The starting design is a 78-residue minibinder that lays two helices against its target, a transcobalamin-like C-terminal domain-containing protein from Lactobacillaceae.

Target sequence: MLKRKTLPVLLMSVFLLTGCSTQANSDHKSAKPSSVTVTYRLKNGHKTLGTKKVHVKKGAKVITGLRKAWPVKVKKGIVTAIDGRQQNEKQNKYWMYTVNGKSAKKGVEQQKVSDQGHVVFTLQKTQQ

Starting binder: SPEAEQDLKDQLKFIEGLEEVKLKPAEKRLAKAIAKGGSKKNIKKIKKIIRDIISNKRKHERLYIEFAQEAAEKAAQQ

This is the structural model for those sequences.
């Protein structure tokens, strides 16, 4: 029975061609040195509210990717709201962020991101 | 460079933001707590928050000076 040989040939020809297409997509993704992928996480205290991967230019600031992930309000370099969640001055609750697990030393308009970087924004009480 | 100059302007704006967005509201909260005869514990807590905000603002002011100095040194090396 040669019918099974025709099934393998059909699968091989179609998959090999589509496999090349899949390979080309991976090559495009990996071959852009001016573009980086950054993971942004949004939290309220310990609760994760959302996680998004964004693509930005190499050397981009934290604020650039954040605005791609969620609506953001900023006043004088201070993030005051993300995704409709406002800071609360009465409770000393503010949006704080880390870059790659470390507390940021710069504001969101100055701090650069890195390829495969992780930026976490948390609505929390400061210095309690 | 134009990028370095913009980064310095943004740092200064951030320092002003620490005062407007964090310090002034905390100072208002302290004044209100005192005027209402608030508990000594709550007033002490708000005073600590203000002290911590001022300390953080001073830290970023020192960083601004360091960044400006680095930018000037790099320009002098061209």
């Amino acid at each position: 029975m040669l019918k099974r040989k025709t099934l393998p040939v059909l699968l091989m020809s179609v998959f090999l061609l589509t496999g090349c297409s899949t390979q080309a997509n991976s090559d495009h993704k990996s071959a852009k040195p001016s573009s980086v992928t950054v993971t942004y996480r949004l939290k309220n205290g310990h609760k994760t509210l959302g996680t998004k991967k964004v693509h930005v230019k190499k050397g981009a600031k934290v604020i650039t990717g954040l605005r791609k992930a969620w609506p953001v309000k900023v006043k004088k370099g201070i993030v005051t709201a993300i995704d409709g969640r406002q800071q609360n001055e009465k409770q000393n609750k503010y949006w704080m962020y880390t870059v790659n697990g470390k507390s940021a030393k710069k504001g969101v308009e100055q701090q650069k991101v890195s390829d495969q970087g992780h930026v976490v924004f948390t609505l929390q009480k400061t210095q309690q | 460079s134009p990028e370095a100059e913009q980064d310095l302007k943004d740092q200064l704006k951030f320092i002003e933001g620490l005062e407007e967005v964090k310090l002034k509201p905390a100072e208002k909260r302290l004044a209100k707590a005192i005027a209402k005869g608030g508990s000594k514990k709550n007033i002490k807590k708000i005073k600590k928050i203000i002290r911590d905000i001022i300390s953080n603002k001073r830290k970023h002011e020192r960083l601004y000076i360091e960044f400006a100095q680095e930018a000037a040194e790099k320009a002098a090396q061209q």

The binder's first helix makes most of the contacts, reaching target Lys76, Ile78, Glu89 and Tyr94, while the second touches target Asn92 and Lys106. All structures and binding changes here are computed predictions, not laboratory observations.

Each design makes substitutions in the template, meaning the best binder so far.

## Design 1: position 25

Problem: Binder Pro25, in the first helix, rests against target Glu89. What happens to binding with p.Pro25Glu?

Solution: It is predicted to fall sharply, and no reliable bound arrangement emerges. Repulsion between the two glutamates may contribute, as may losing proline's rigid shape.

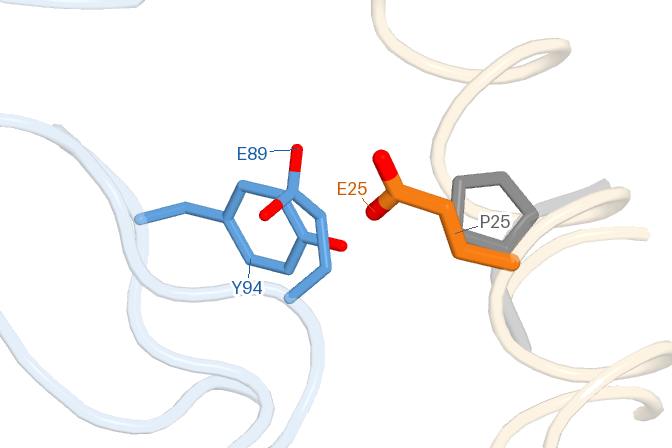
The p.Pro25Glu site near target Glu89 and Tyr94, overlaid on the template's pose, with the old side chain gray, the new one orange and target residues blue. Here and below, any dashes link polar atoms that lie close in one sampled model; a bond that most other predictions lack is treated as absent in the text.

## Design 2: positions 14, 16 and 25

Problem: Binder Phe14 touches target Ile78 and Gly107, Glu16 pairs with target Lys76, and Pro25 meets target Glu89. Is p.Phe14Glu + p.Glu16Gln + p.Pro25Gly a gain, a loss or neutral?

Solution: A large predicted loss, with no dependable pose. Removing an aromatic contact, a salt bridge and a backbone constraint together leaves the blame unassigned.

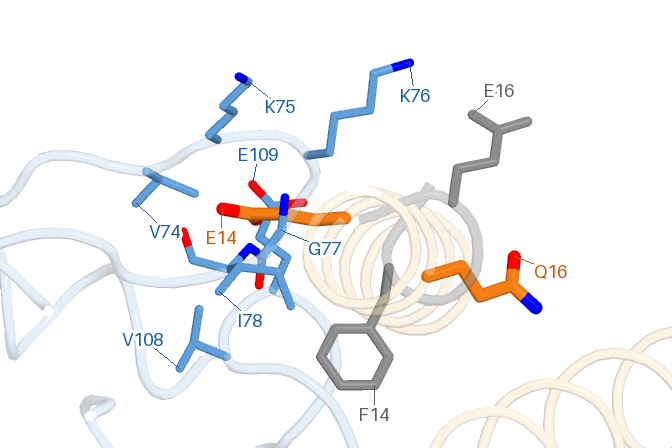
Overlay of p.Phe14Glu + p.Glu16Gln near target Lys76, Gly77 and Ile78.

## Design 3: positions 18, 25 and 52

Problem: Binder Leu18 and Pro25 contact target Ile78 and Glu89, respectively, while second-helix Asp52 grazes target Gln127. Is the binder worse after p.Leu18Phe + p.Pro25Ser + p.Asp52Glu?

Solution: Yes, it is predicted to bind far worse and cannot be placed reliably. Losing Pro25 is a recurring suspect, though phenylalanine could also crowd the interface.

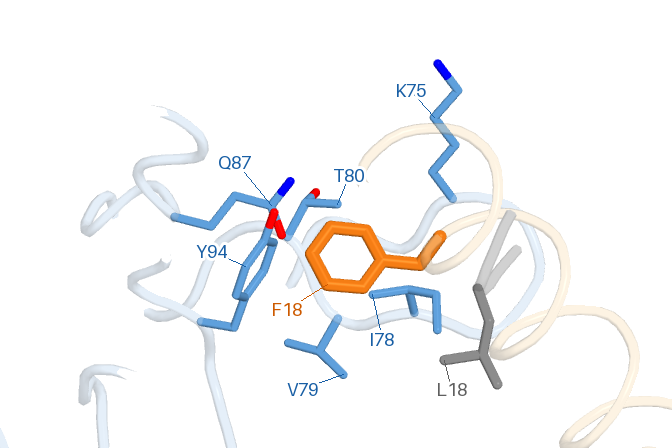
Overlay of p.Leu18Phe near target Ile78, Thr80 and Tyr94.

## Design 4: position 50

Problem: Binder Ile50, in the second helix, has no lasting target contact. Does p.Ile50Val improve recognition?

Solution: Yes, predicted recognition improves, and Val50 enters the template. Valine makes no lasting contact either. A distant salt bridge appears between binder Glu3 and target Lys112, but the local contacts do not explain the gain.

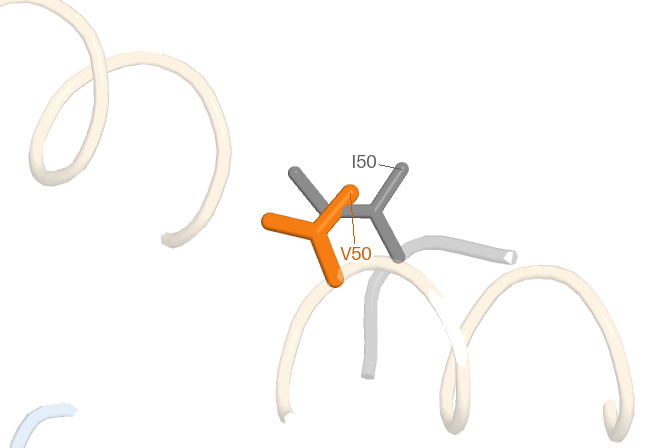
The p.Ile50Val site, with no target residue near enough to draw.

## Design 5: positions 29, 60 and 63

Problem: Binder Arg29 hydrogen-bonds to the target's Glu89 backbone and touches its Lys90. On the second helix, His60 skims target Ala104 and Lys105, and Leu63 leans on that lysine. Is p.Arg29Tyr + p.His60Gln + p.Leu63Trp an improvement?

Solution: No, it is a predicted step backward. Tyr29 and Gln60 hydrogen-bond to the target backbone at Lys90 and Lys105, respectively, and Trp63 keeps the lysine contact. The binder shifts, so the new bonds may come at the expense of overall fit.

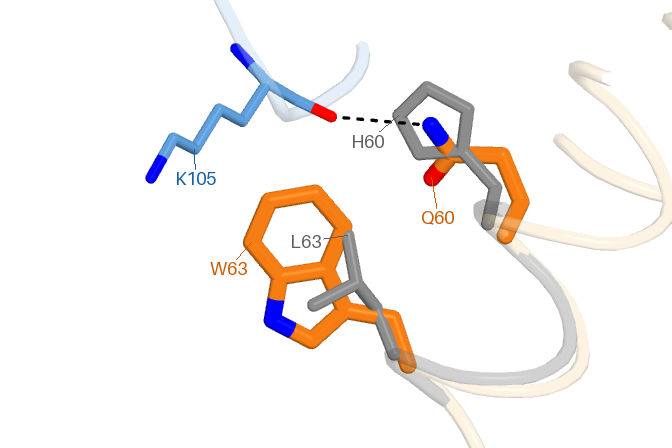
Overlay of p.His60Gln + p.Leu63Trp beside target Lys105.

## Design 6: position 17

Problem: Binder Gly17, in the first helix, just brushes target Lys76 and Ile78. What happens to binding with p.Gly17Tyr?

Solution: It is expected to drop steeply, and no trustworthy pose remains. A broad, rigid ring may not fit where the helix passes close to the target.

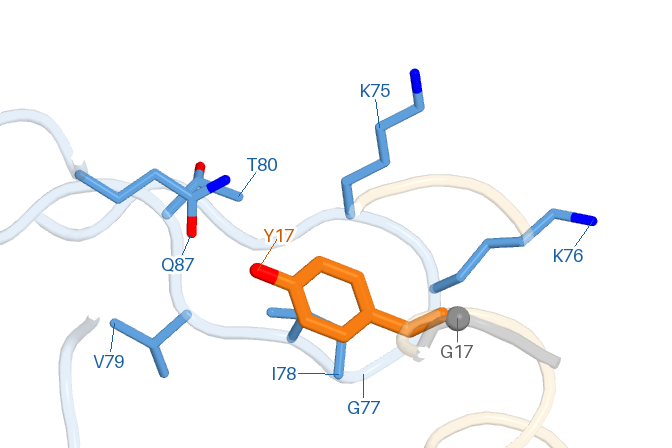
Overlay of p.Gly17Tyr near target Lys76, Gly77 and Ile78.

## Design 7: position 63

Problem: Binder Leu63 lies against Lys105 in a target loop. Is p.Leu63Tyr a gain, a loss or neutral?

Solution: A large predicted gain, so Tyr63 joins Val50 in the template. Tyrosine keeps the contact, and its flat ring may suit lysine's long, positively charged side chain. Along the same helix, Ile53, Asn56 and Lys59 pick up target Tyr94, Gln127 and Gln128, respectively, suggesting better seating, although binder Lys13 loses its salt bridge to target Glu109. Tryptophan at 63 came with other substitutions, so its own effect is unknown.

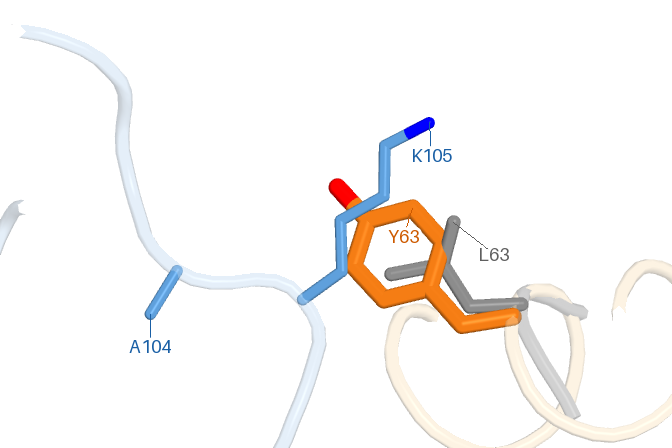
Overlay of p.Leu63Tyr beside target Ala104 and Lys105.

## Design 8: position 38

Problem: Binder Gly38 sits in the loop between the helices, without any persistent target contact. Is the binder worse after p.Gly38Asp?

Solution: No, predicted binding is about the same, and the template stands. Aspartate does not engage the target either, which probably explains the indifference.

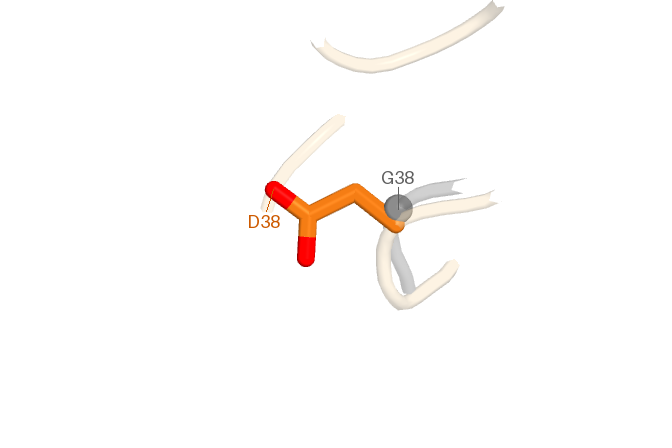
The p.Gly38Asp site, with no target residue within drawing range.

## Design 9: position 11

Problem: Binder Gln11, in the first helix, rests on target Lys106. Does p.Gln11Met improve recognition?

Solution: No, predicted recognition worsens greatly. Methionine only grazes target Lys105 and Lys106, and the binder shifts, losing backbone hydrogen bonds involving target Gln110 and Gln127, plus the contact between binder Ile53 and target Tyr94. The damage seems to spread across both helices.

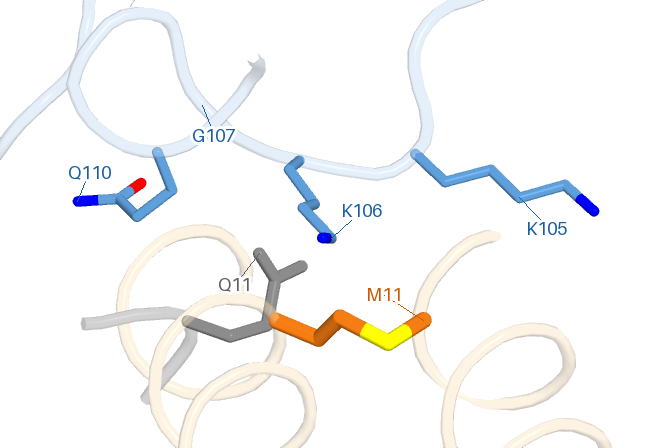
The p.Gln11Met site near target Lys105, Lys106 and Gln110.

## Design 10: position 60

Problem: Binder His60 now sits against target Lys105 and hydrogen-bonds to its backbone. Is p.His60Tyr an improvement?

Solution: No, it is predicted to be on par and is not kept. Tyrosine still touches Lys105 but bonds to the target's Ala104 backbone, while contacts with target Gln127 and Gln128 lapse. One backbone bond may simply stand in for the other.

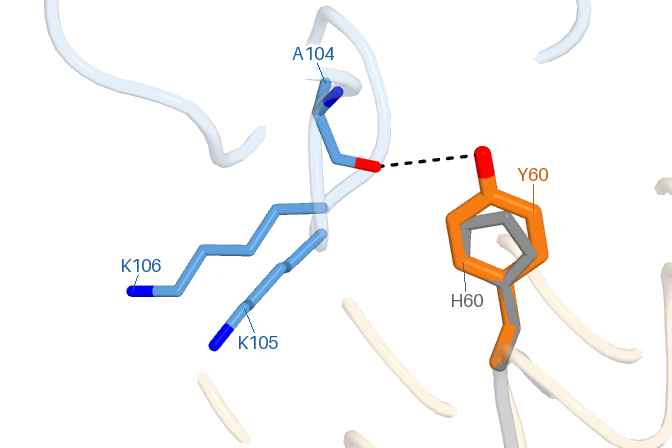
The p.His60Tyr site beside target Ala104, Lys105 and Lys106.

## Design 11: positions 11, 16 and 18

Problem: Binder Gln11 touches target Lys106, Glu16 no longer has a steady partner, and Leu18 meets target Ile78. What happens to binding with p.Gln11Met + p.Glu16Lys + p.Leu18Ile?

Solution: It is predicted to rise, and all three substitutions enter the template. Met11 settles against target Lys105, Lys16 stays unengaged, and Ile18 only skims target Ile78. The pose shifts, bringing binder Asp7 and Asp10 against target Lys106, with Asp7 gaining a salt bridge. That pairing may outweigh the lost backbone bonds involving target Gln110 and Gln127 and the lost contact with its Gln128. Since methionine alone was harmful, its effect appears to depend on the accompanying substitutions.

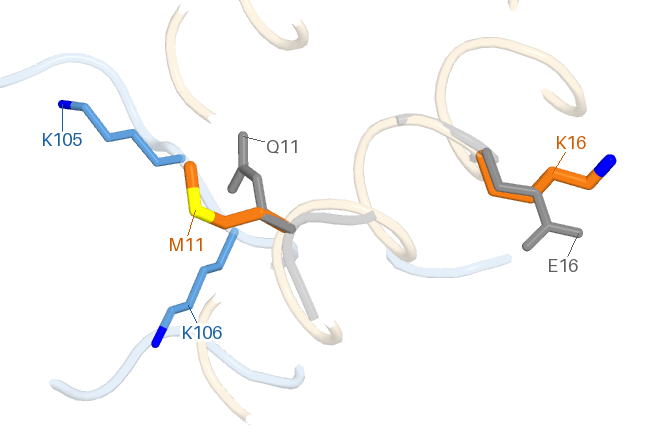
Overlay of p.Gln11Met + p.Glu16Lys with target Lys105 and Lys106.

## Design 12: position 17

Problem: Binder Gly17 still lies at the edge of contact with target Lys76 and Ile78. Is p.Gly17Gln a gain, a loss or neutral?

Solution: Neutral in the prediction, so glycine stays. Glutamine reaches target Gly77 and Ile78, but binder Glu20 and Val21 let go of target Lys76 and Lys75, respectively. A flexible chain apparently fits where tyrosine did not, with gains and losses cancelling.

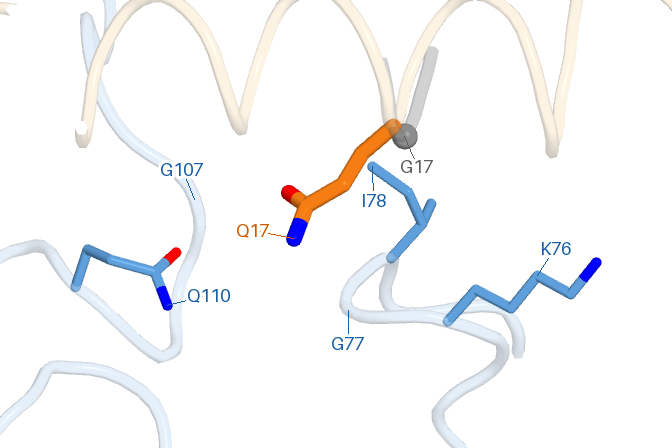
The p.Gly17Gln site near target Lys76, Gly77 and Ile78.

## Design 13: position 13

Problem: Binder Lys13, in the first helix, now only brushes target Gln110. Is the binder worse after p.Lys13Thr?

Solution: No, it is expected to bind about equally, and the template is unchanged. Threonine makes the same glancing contact, suggesting that lysine's charge and length matter little here.

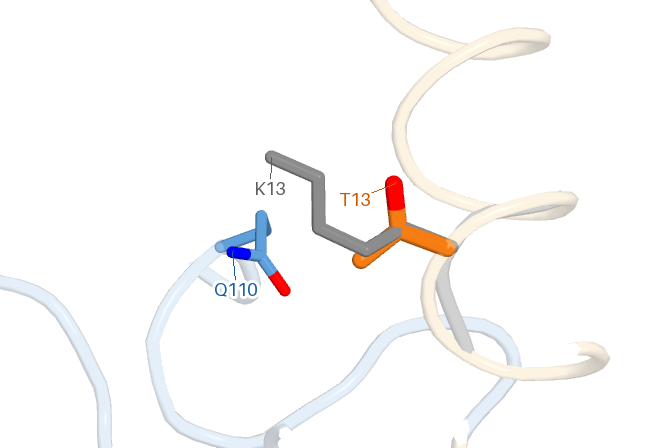
The p.Lys13Thr site beside target Gln110.

## Design 14: positions 14, 20 and 48

Problem: Binder Phe14 nestles among target Ile78, Lys105, Lys106 and Gly107. Binder Glu20 forms a salt bridge with target Lys76, while second-helix Lys48 has no regular partner. Does p.Phe14Met + p.Glu20Trp + p.Lys48Ser improve recognition?

Solution: No, predicted recognition is far worse, with no convincing bound pose. Losing the ring, the salt bridge or both is a plausible cause, though neither is tested alone.

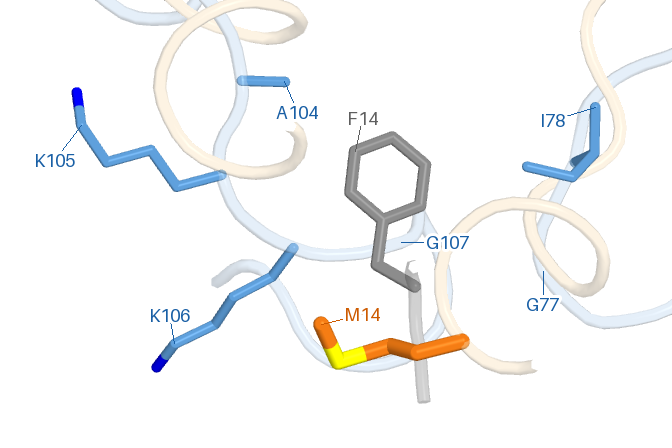
Overlay of p.Phe14Met among target Ile78, Lys105, Lys106 and Gly107.

## Design 15: positions 17, 22 and 29

Problem: Along the binder's first helix, Gly17 grazes target Lys76 and Ile78, Lys22 lies on target Tyr94, and Arg29 holds target Glu89 by a salt bridge and a backbone hydrogen bond. Is p.Gly17Arg + p.Lys22Arg + p.Arg29Lys an improvement?

Solution: No, predicted binding is on par, and none is kept. Arg17 presses against target Lys76 and Ile78, and Arg22 adds a bond to the target's Trp95 backbone. However, the shorter Lys29 hardly reaches Glu89, and binder Glu20 loses its salt bridge, probably offsetting those additions.

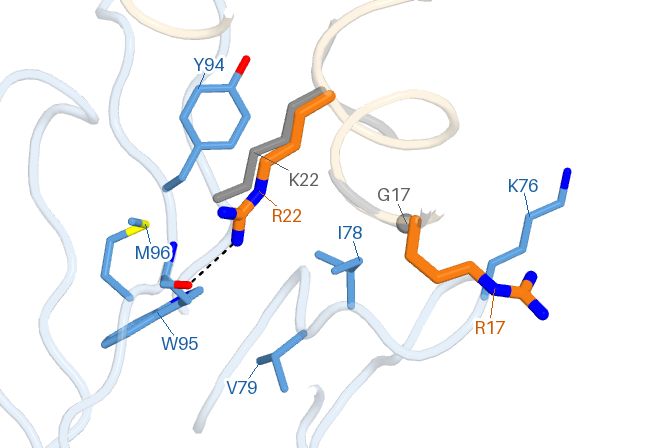
The p.Gly17Arg + p.Lys22Arg sites near target Lys76, Ile78, Tyr94 and Trp95.

## Design 16: positions 18, 45 and 53

Problem: Binder Ile18 skims target Ile78. On the second helix, Lys45 brushes target Lys90 and Ile53 rests on target Tyr94. What happens to binding with p.Ile18Val + p.Lys45Arg + p.Ile53Leu?

Solution: It is predicted to stay put, and the template stands. Val18 remains marginal, Arg45 bonds to the target's Lys90 backbone, and Leu53 touches target Thr126 as well as Tyr94. The contacts do not explain why these additions bring no benefit.

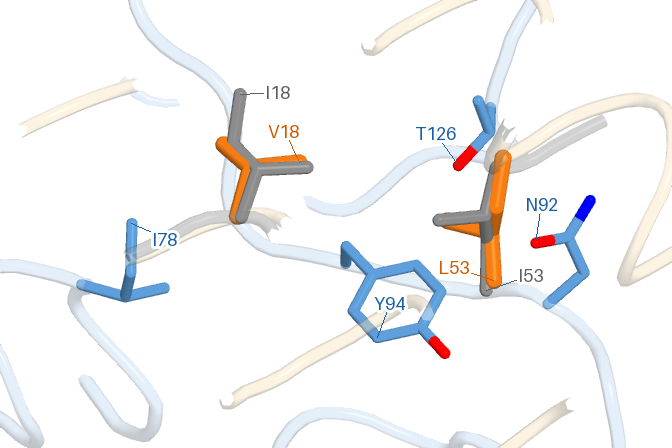
The p.Ile18Val + p.Ile53Leu sites near target Ile78, Tyr94 and Thr126.

## What the target wants

The best binder is design 11, which carries p.Gln11Met + p.Glu16Lys + p.Leu18Ile + p.Ile50Val + p.Leu63Tyr. It is predicted to bind far better than the start, with a confidently modelled interface.

Final binder: SPEAEQDLKDMLKFIKGIEEVKLKPAEKRLAKAIAKGGSKKNIKKIKKIVRDIISNKRKHERYYIEFAQEAAEKAAQQ

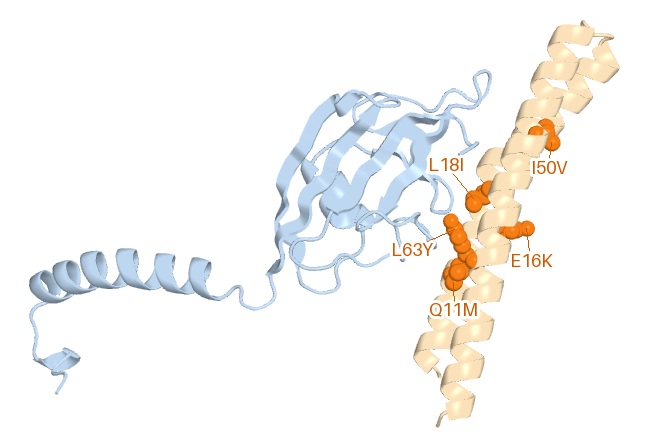
The final complex, with the target pale blue, the binder pale orange and side chains that differ from the start as orange spheres.

The predictions favor a binder that surrounds the target's Lys105 and Lys106. Binder Tyr63, the strongest single substitution, lies against the first lysine, while acidic Asp7 and Asp10 pair with the second. Aromatic Phe14 spans that loop and target Ile78. Met11 also meets Lys105, but appears in an improved design only alongside Lys16 and Ile18.

Elsewhere, the favored binder matches charges, with Glu20 against target Lys76 and Arg29 against target Glu89. It supplies hydrocarbon surface through Val21 at target Lys75 and Ile78, and through Lys22 and Ile53 at target Tyr94. Binder Ile49 and a hydrogen bond from Asp52 hold target Asn92, binder Asn56 meets target Thr126, and Val50 seems to help indirectly.

The predictions argue against tyrosine at binder position 17, where glycine or a flexible chain is tolerated, and against introducing Met11 alone. Every design replacing Pro25 or Phe14 fares far worse, although only p.Pro25Glu is tested in isolation. Extra contacts by themselves promise little, particularly when they displace existing ones.